# Substitutions in an antibody Fv against a Thermococcus DUF1450 protein

The target was a DUF1450 domain-containing protein from Thermococcus.

Target sequence: MEAKVCKFCAGERLDEVVNVLREAGYEVSVEGCIGLCAKYDCGRINVIAGEAEISASGMEELITHLKAMGVGR

Starting Fv, with the heavy chain (HC) and light chain (LC) each numbered sequentially: VH: QVQLVQSGAEVKKPGASVKVSCKASGYTFTNDFIHWVRQAPGQGLEWMGWILPEYGFTNYAQKVQGRVTMTADTSTSTAYMDLRSLRSDDTAVYYCARLVYSSEDHVWGQGTTVTVSS VL: DIVMTQTPLSLSVTPGQPASISCKSSQSLLDSYGNDLLYWYLQKPGQPPQLLIYEASNLASGVPDRFSGSGSGTDFTLKISRVEAEDVGIYYCMQMRSTPKTFGQGTKVEIK

The two are predicted to dock like this:
């Protein structure tokens, strides 16, 4: 299952976001624009995980989304 | 200098629980995954799961799901693996490890021998 | 789960001679960056595993240059150009491409 990460939105947290998604079982693709910052604000972590759009204010919220999707049983 | 130092050997009876500690030293214990890997006598290595200590985020191998709890105390830089309802085939050396994708910075604890016998 | 198959499982080598260990994965270990997420370890008796090779071909610091790793995708090889007494132990390949992380069965290397 693939995940796409907006590198401009992730900023300094990019490596952290990529590592968490890889350990959650995604094949991660780091991209310039994934179409989410017009919807959610570039100041957030914006990820497409499988078919789900995730927009998080930080790592804790991202992990909360991943847990709700069944990651980390 | 990064080190992982584990708690000492344990002898347990079937049905008991064991909690192995893994103390990180010489560095900051945050935002790195700690993996747990075990090795039964004369056998290969078996991944058990990981924890991301800062967030308490865990993932467990299917074979031990429901019997294992991995936790961390960031104030003491210590990870824990609690394995319940022990049976004889849980006899193994248990390792904690920091495993990374893109560098040589893999660090393993010295191992903790857990023996489960009647 | 990605199955890792090592051959041979046991290898007896005359000192100074080469050795070669194969590791085959049931799925490609290439990530989206073009790196093979394959790692070689040596486990000496009574010790934890020690890293020899990361990402299929990169030699870890402090590991003698008689060790080399090669291969890509599903087929990987560890070579020891001249086996020495200190090289005795069990060699494992490990994949980090997917969860769960999985290991080969191990290859025991002994001196004749």
């Amino acid at each position: 299952m693939e995940a796409k990460v907006c590198k401009f939105c992730a900023g300094e947290r990019l490596d952290e976001v990529v590592n968490v998604l890889r350990e959650a079982g995604y094949e991660v693709s780091v991209e310039g624009c994934i179409g989410l910052c017009a919807k959610y604000d570039c100041g957030r972590i914006n990820v497409i995980a499988g078919e789900a759009e995730i927009s998080a204010s930080g790592m804790e919220e991202l992990i909360t989304h991943l847990k709700a999707m069944g990651v980390g049983r | 200098q990064v080190q992982l130092v584990q708690s000492g050997a344990e002898v347990k009876k079937p049905g008991a629980s064991v909690k192995v500690s893994c103390k990180a030293s010489g560095y900051t214990f945050t935002n790195d995954f700690i993996h747990w890997v075990r090795q039964a006598p004369g056998q290969g290595l078996e991944w058990m799961g990981w924890i991301l200590p800062e967030y308490g985020f865990t993932n467990y191998a299917q074979k031990v799901q429901g019997r294992v709890t991995m936790t961390a105390d960031t104030s003491t830089s210590t990870a824990y693996m609690d394995l319940r309802s022990l049976r004889s085939d849980d006899t193994a050396v248990y390792y904690c490890a920091r495993l990374v994708y893109s560098s040589e910075d893999h660090v393993w604890g010295q191992g903790t021998t857990v023996t489960v016998s009647s | 789960d990605i199955v890792m198959t090592q051959t041979p499982l046991s290898l007896s080598v005359t000192p100074g001679q080469p050795a070669s260990i194969s590791c085959k994965s049931s799925q490609s270990l290439l990530d989206s960056y073009g790196n093979d997420l394959l790692y070689w370890y040596l486990q000496k008796p009574g010790q934890p595993p020690q890293l020899l090779i990361y990402e299929a071909s990169n030699l870890a610091s402090g590991v003698p240059d008689r060790f080399s790793g090669s291969g890509s995708g599903t087929d990987f090889t560890l070579k020891i150009s001249r086996v020495e007494a200190e090289d005795v132990g069990i060699y494992y390949c490990m994949q980090m491409r997917s969860t769960p992380k999985t290991f080969g069965q191990g290859t025991k290397v002994e001196i004749k």

All structures and outcomes here were computed, so each verdict reflects a prediction rather than a measured affinity.

## Mutant 1: LC D31S + LC S98G

LC D31, in CDR-L1, formed a salt bridge with target R22, while LC S98, in CDR-L3, had no consistent contact with the target. With D31S + S98G, the predicted association seemed to improve over the starting design, and this mutant became the parent.

LC S31 only grazed target R22 and E27, and LC G98 found no partner. Elsewhere, the LC S32 backbone gained a hydrogen bond to target E27, HC F57 settled against target G72, and HC T58 bonded backbone to backbone with target R73. Removing an acid near E27 may have outweighed the lost salt bridge, or glycine may have relaxed its loop, but neither substitution was tested alone.

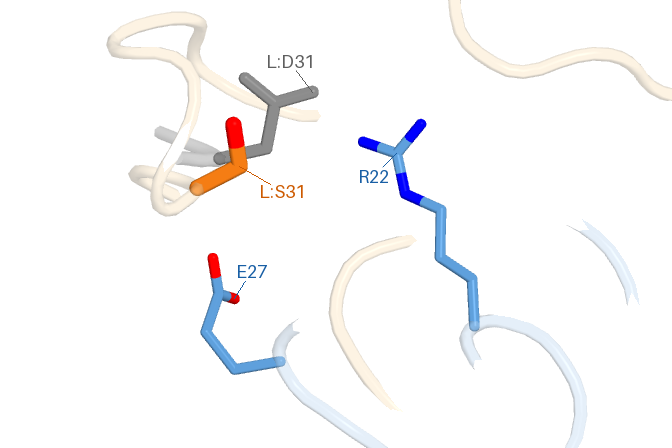
LC D31S with target R22 and E27, showing the old side chain in gray, the new one in orange and target residues in blue. The close-ups each come from a single predicted structure, whose polar contacts are dashed; the text goes by what most predictions agree on, which may be fewer bonds.

## Mutant 2: LC T99L

LC T99, in CDR-L3, hydrogen-bonded to the backbone of target E23. The computed verdict on T99L was an improved binder, and it became the parent.

Leucine gave up that bond and rested against target A24 and G25. Target E23 gained a hydrogen bond from HC H35 and lost one from HC W50, and the recently acquired contacts of HC F57 and T58 disappeared. The small residues at the end of this target helix probably left room for a larger, nonpolar side chain.

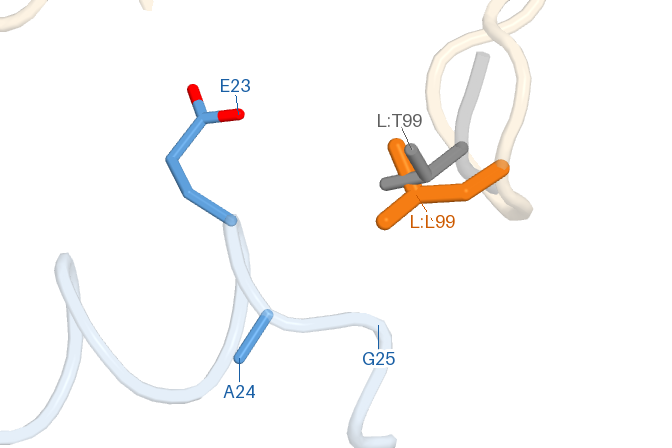
LC T99L with target E23, A24 and G25.

## Mutant 3: LC D36N + LC M96R

LC D36, in CDR-L1, made no lasting target contact, and LC M96, in CDR-L3, brushed target E23. One would expect this mutant to bind more weakly than the parent, which was kept.

LC N36 stayed out of contact, while LC R96 formed a salt bridge with E23. Among other shifts, HC H35 lost its bond to E23 and LC L99 came off target G25. Arginine may have crowded a glutamate already paired with LC K101, although D36N could also have contributed.

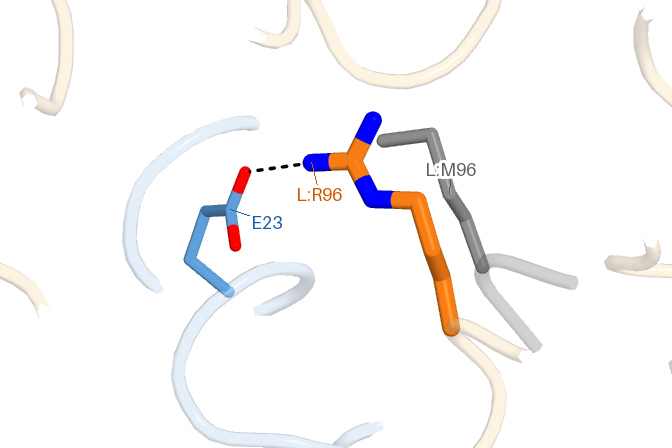
LC M96R with target E23.

## Mutant 4: LC S32D

LC S32, in CDR-L1, lay against target E27 and hydrogen-bonded to it and to the backbone of target V28. With S32D, the modelled association seemed to deteriorate, and the substitution was dropped.

Aspartate kept its backbone bond to E27 and touched target S29, but lost the other hydrogen bonds. It also put a negative charge beside E27, so repulsion and poorer bonding along this strand were the likely costs.

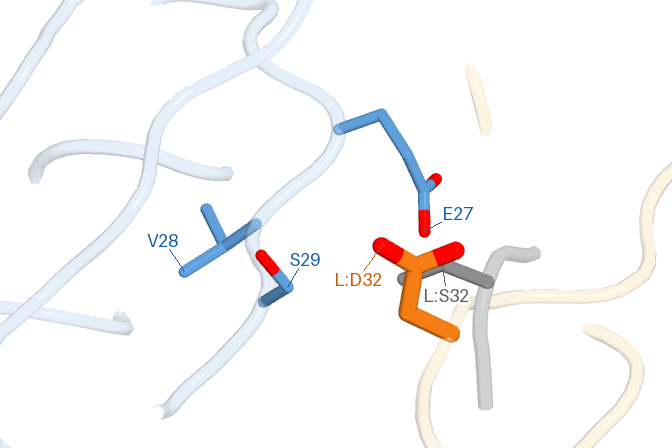
LC S32D with target E27, V28 and S29.

## Mutant 5: HC L99A

HC L99, in CDR-H3, made only glancing contact with target E23. The predicted verdict on L99A was a severely impaired binder, so the parent stood.

Alanine had no steady target contact, and HC W50 regained a hydrogen bond to E23. These changes did not explain so large a loss. Leucine may have supported the surrounding loops from within the antibody.

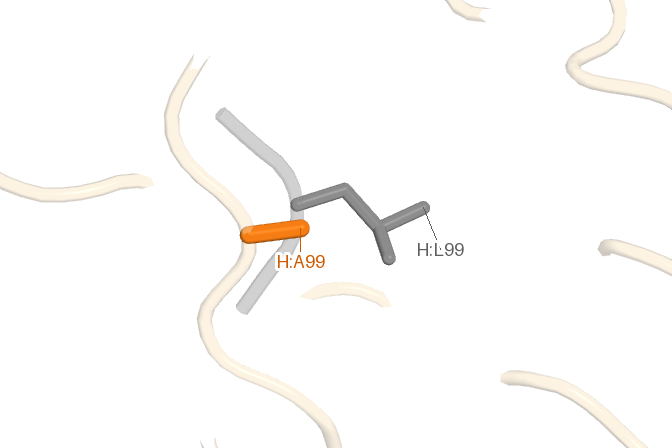
HC L99A, with no target residue near enough to be drawn.

## Mutant 6: HC F33T

HC F33, in CDR-H1, lay across target N19, V20 and E23. One would expect F33T to bind far more weakly than the parent, and it was discarded.

The mutant could not be placed reliably on the target, leaving its contacts unknown. A short, branched threonine probably could not cover the helix surface as the aromatic ring had.

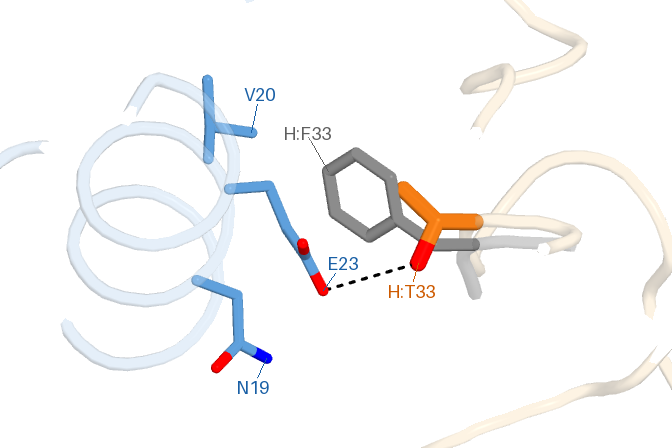
HC F33T with target N19, V20 and E23.

## Mutant 7: HC H35Y + HC T58Q

HC H35, in CDR-H1, hydrogen-bonded to target E23, and HC T58, in CDR-H2, skimmed target G72. With H35Y + T58Q, the predicted association seemed to deteriorate sharply, and neither was kept.

HC Y35 still bonded to E23 and also pressed against it, while HC Q58 made a backbone bond with target R73. The hydrogen bond from HC W50 moved from the backbone of E23 to its side chain, and HC N59 left G72. The contacts offered no clear explanation, though tyrosine may have been too bulky for the space around E23.

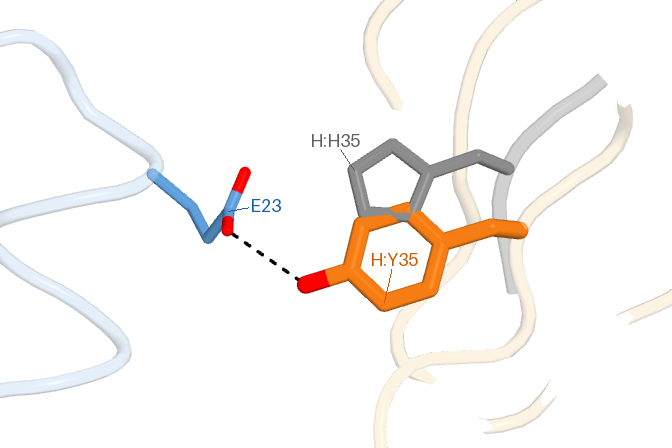
HC H35Y with target E23.

## Mutant 8: HC N59E

HC N59, in CDR-H2, rested on target G72. The computed verdict on N59E was a greatly impaired binder, leaving the parent unchanged.

No dependable model of the complex emerged. A longer, charged side chain may have fitted poorly against the target's terminal loop, or been repelled by target E23.

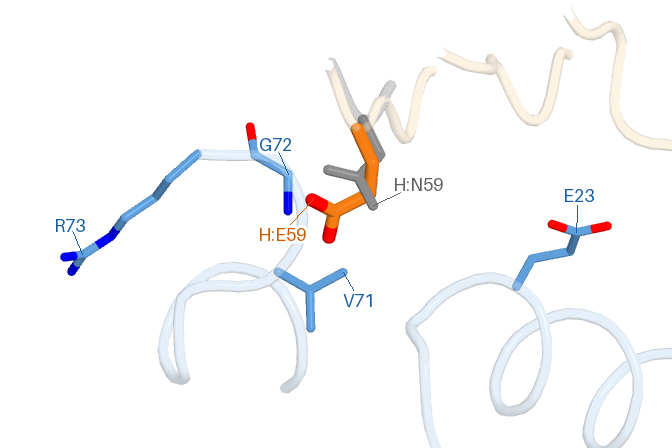
HC N59E laid onto the parent's pose, with target E23, V71, G72 and R73.

## Mutant 9: LC S32N + LC R97L

LC S32 hydrogen-bonded to target E27 and V28, while LC R97, in CDR-L3, lay against E27 and formed a salt bridge with it. One would expect this mutant to bind about as tightly as the parent, which stayed in place.

LC N32 bonded to target S29 instead, and LC L97 scarcely reached E27. Meanwhile, HC F57 met target G72 and HC T58 bonded to the backbone of target R73. These gains may have offset the losses at E27.

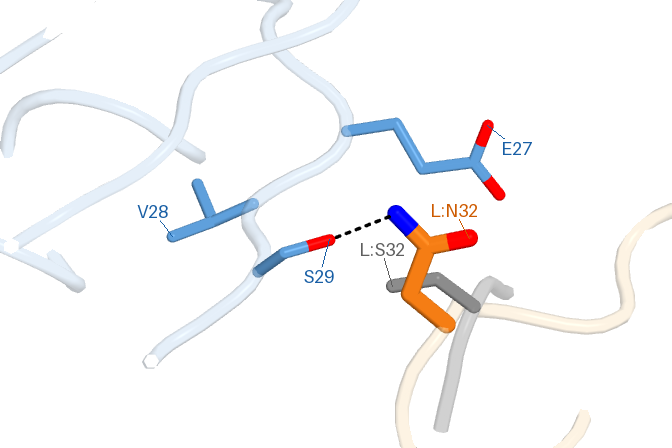
LC S32N with target E27, V28 and S29.

## Mutant 10: LC K101N

LC K101, in CDR-L3, formed a salt bridge with target E23. With K101N, the modelled association seemed to deteriorate greatly, and lysine was retained.

The mutant's position on the target was uncertain. Asparagine, shorter and neutral, probably left E23 without a countercharge in the middle of the interface.

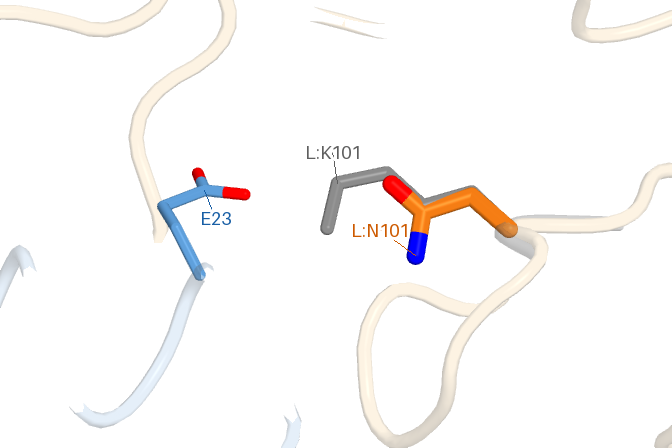
LC K101N laid onto the parent's pose, with target E23.

## Mutant 11: HC L52M + LC R97K

HC L52, in CDR-H2, lightly touched target V20 and I63, and LC R97 paired with target E27. The predicted verdict was an equivalent binder, and the pair was not carried forward.

Methionine made the same faint contacts as leucine. Lysine kept the positive charge but not the salt bridge, and LC S32 lost a hydrogen bond to E27. New packing of HC N31 against target E16 and HC F57 against V20 may have compensated.

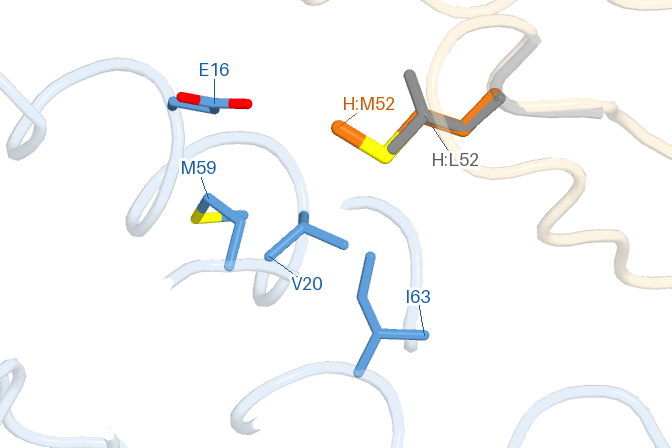
HC L52M with target E16, V20, M59 and I63.

## Mutant 12: HC Y101R + LC Y33M

HC Y101, in CDR-H3, covered target R22 and E23 and hydrogen-bonded to the R22 backbone. LC Y33, in CDR-L1, grazed target V18, E27, V28 and V30. One would expect this mutant to bind much more weakly than the parent, and it was set aside.

The complex was too uncertain for contacts to be assigned. Arginine beside R22 could have caused repulsion, but the loss of either aromatic ring might also have mattered.

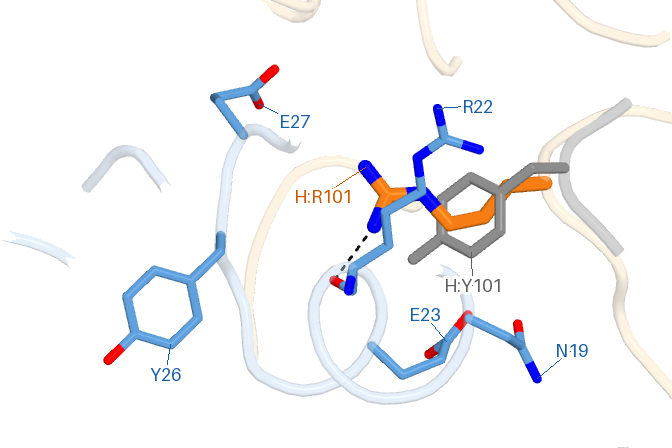
HC Y101R with target N19, R22, E23, Y26 and E27.

## Mutant 13: HC G56D + LC Y33F

HC G56, in CDR-H2, had no regular target partner, and LC Y33 sat loosely by target V18, E27, V28 and V30. With G56D + Y33F, the predicted association seemed to improve, and this mutant became the parent.

LC F33 nestled against target V18, R22 and V30. HC D56 just reached target K67, to which the HC Y55 backbone gained a hydrogen bond, while HC F33 lost its packing against target N19. Removing the hydroxyl may have let the ring settle on the valines, and aspartate may have attracted K67. Their contributions could not be separated.

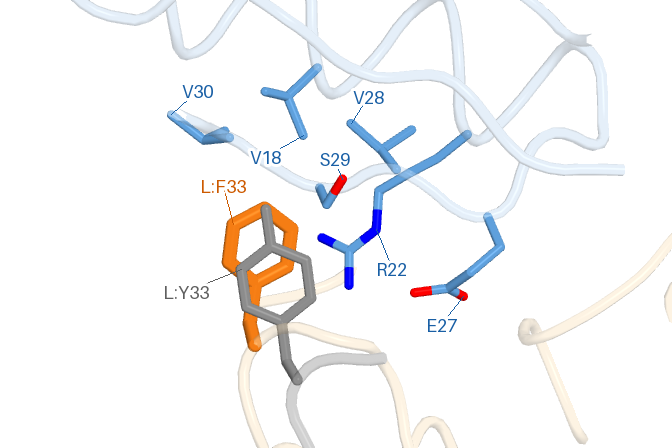
LC Y33F with target V18, R22 and E27 through V30.

## Mutant 14: LC R97L

In the new parent, LC R97 still lay along target E27 in a salt bridge. The computed verdict on R97L alone was an impaired binder, so arginine stayed.

Leucine made no steady contact, and LC S32 lost a hydrogen bond to E27. Unlike mutant 9, this one gained nothing elsewhere, which probably exposed the cost of losing the bridge.

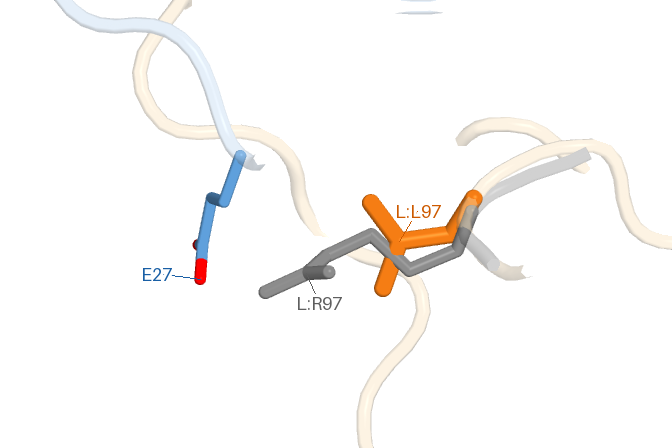
LC R97L with target E27.

## Mutant 15: LC R97T

The same arginine, paired with target E27, was next replaced by a small polar residue. One would expect R97T to bind more weakly than the parent, and it was not adopted.

Threonine did not engage the target, and the other contacts held. This suggested that arginine's reach and charge were useful in themselves.

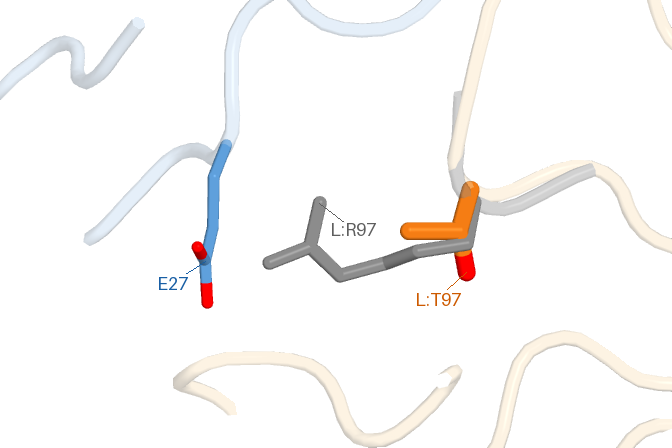
LC R97T with target E27.

## Mutant 16: LC M96R + LC R97L

LC M96 brushed target E23, and LC R97 bridged to target E27. With M96R + R97L, the modelled association seemed to deteriorate steeply, and the parent was kept.

LC R96 again formed a salt bridge with E23, while LC L97 only skimmed target G25 and E27. HC Y101 gained bonds to the target backbone and LC F33 reached target V28, but HC N59 left target G72 and LC S32 lost a bond to E27. The result was worse than with R97L alone, implicating M96R in this background, perhaps through crowding around E23.

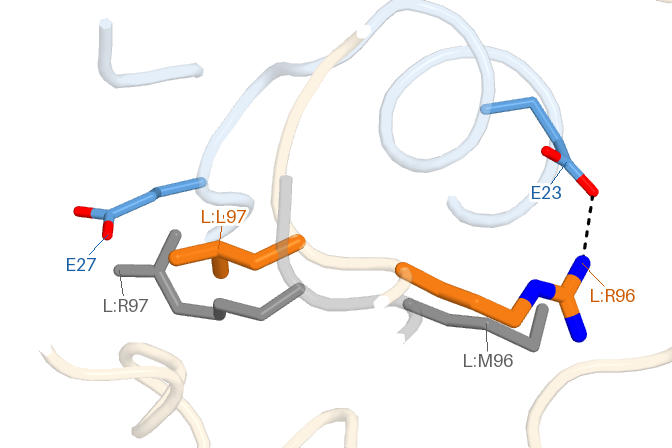
LC M96R + LC R97L with target E23 and E27.

## The final design: HC G56D + LC D31S + LC Y33F + LC S98G + LC T99L

The best design was mutant 13, which also carried the substitutions of mutants 1 and 2. It was predicted to be a far better binder than the starting Fv, with moderate confidence in its modelled interface.

Final sequence: VH: QVQLVQSGAEVKKPGASVKVSCKASGYTFTNDFIHWVRQAPGQGLEWMGWILPEYDFTNYAQKVQGRVTMTADTSTSTAYMDLRSLRSDDTAVYYCARLVYSSEDHVWGQGTTVTVSS VL: DIVMTQTPLSLSVTPGQPASISCKSSQSLLSSFGNDLLYWYLQKPGQPPQLLIYEASNLASGVPDRFSGSGSGTDFTLKISRVEAEDVGIYYCMQMRGLPKTFGQGTKVEIK

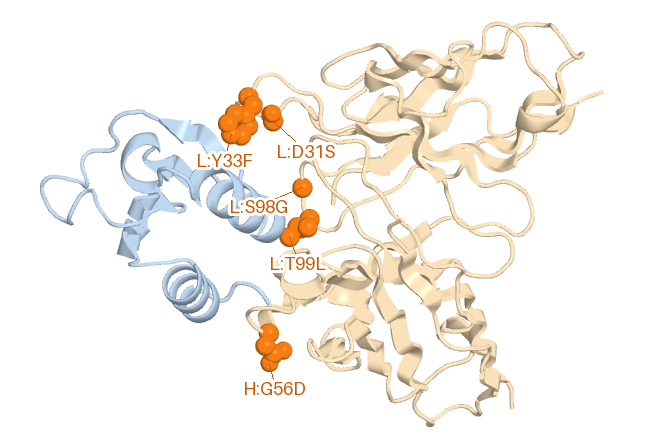
The whole final complex, with the target in pale blue, the binder in pale orange and the side chains that differ from the start as orange spheres.

## What this target wants from a binder

Around target E23, the predictions favored a positive charge at LC K101, a compact hydrogen-bonding partner at HC H35, and aromatic packing from HC F33, W50 and Y101. They disfavored shrinking HC F33, LC K101 or even HC L99, which hardly met the target. Both mutants that added arginine at LC 96 fared worse despite an extra salt bridge, as did the pairs containing HC H35Y or HC Y101R.

Along the target strand from E27 to V30, they favored a small, neutral hydrogen-bonding residue at LC 32, where aspartate was costly, and arginine at LC 97. Replacing that arginine was tolerated only alongside another substitution and new contacts elsewhere. Nonpolar side chains suited the neighbouring patches, with LC L99 against target G25 and LC F33, tested only together with HC G56D, against target V18, R22 and V30.

On the target's C-terminal helix and loop, the best model kept the rings of HC Y55 and F57 around target I63, and HC Q65 against target R73, though none of these was varied. Beside target G72, the predictions favored keeping the neutral HC N59 and avoiding glutamate.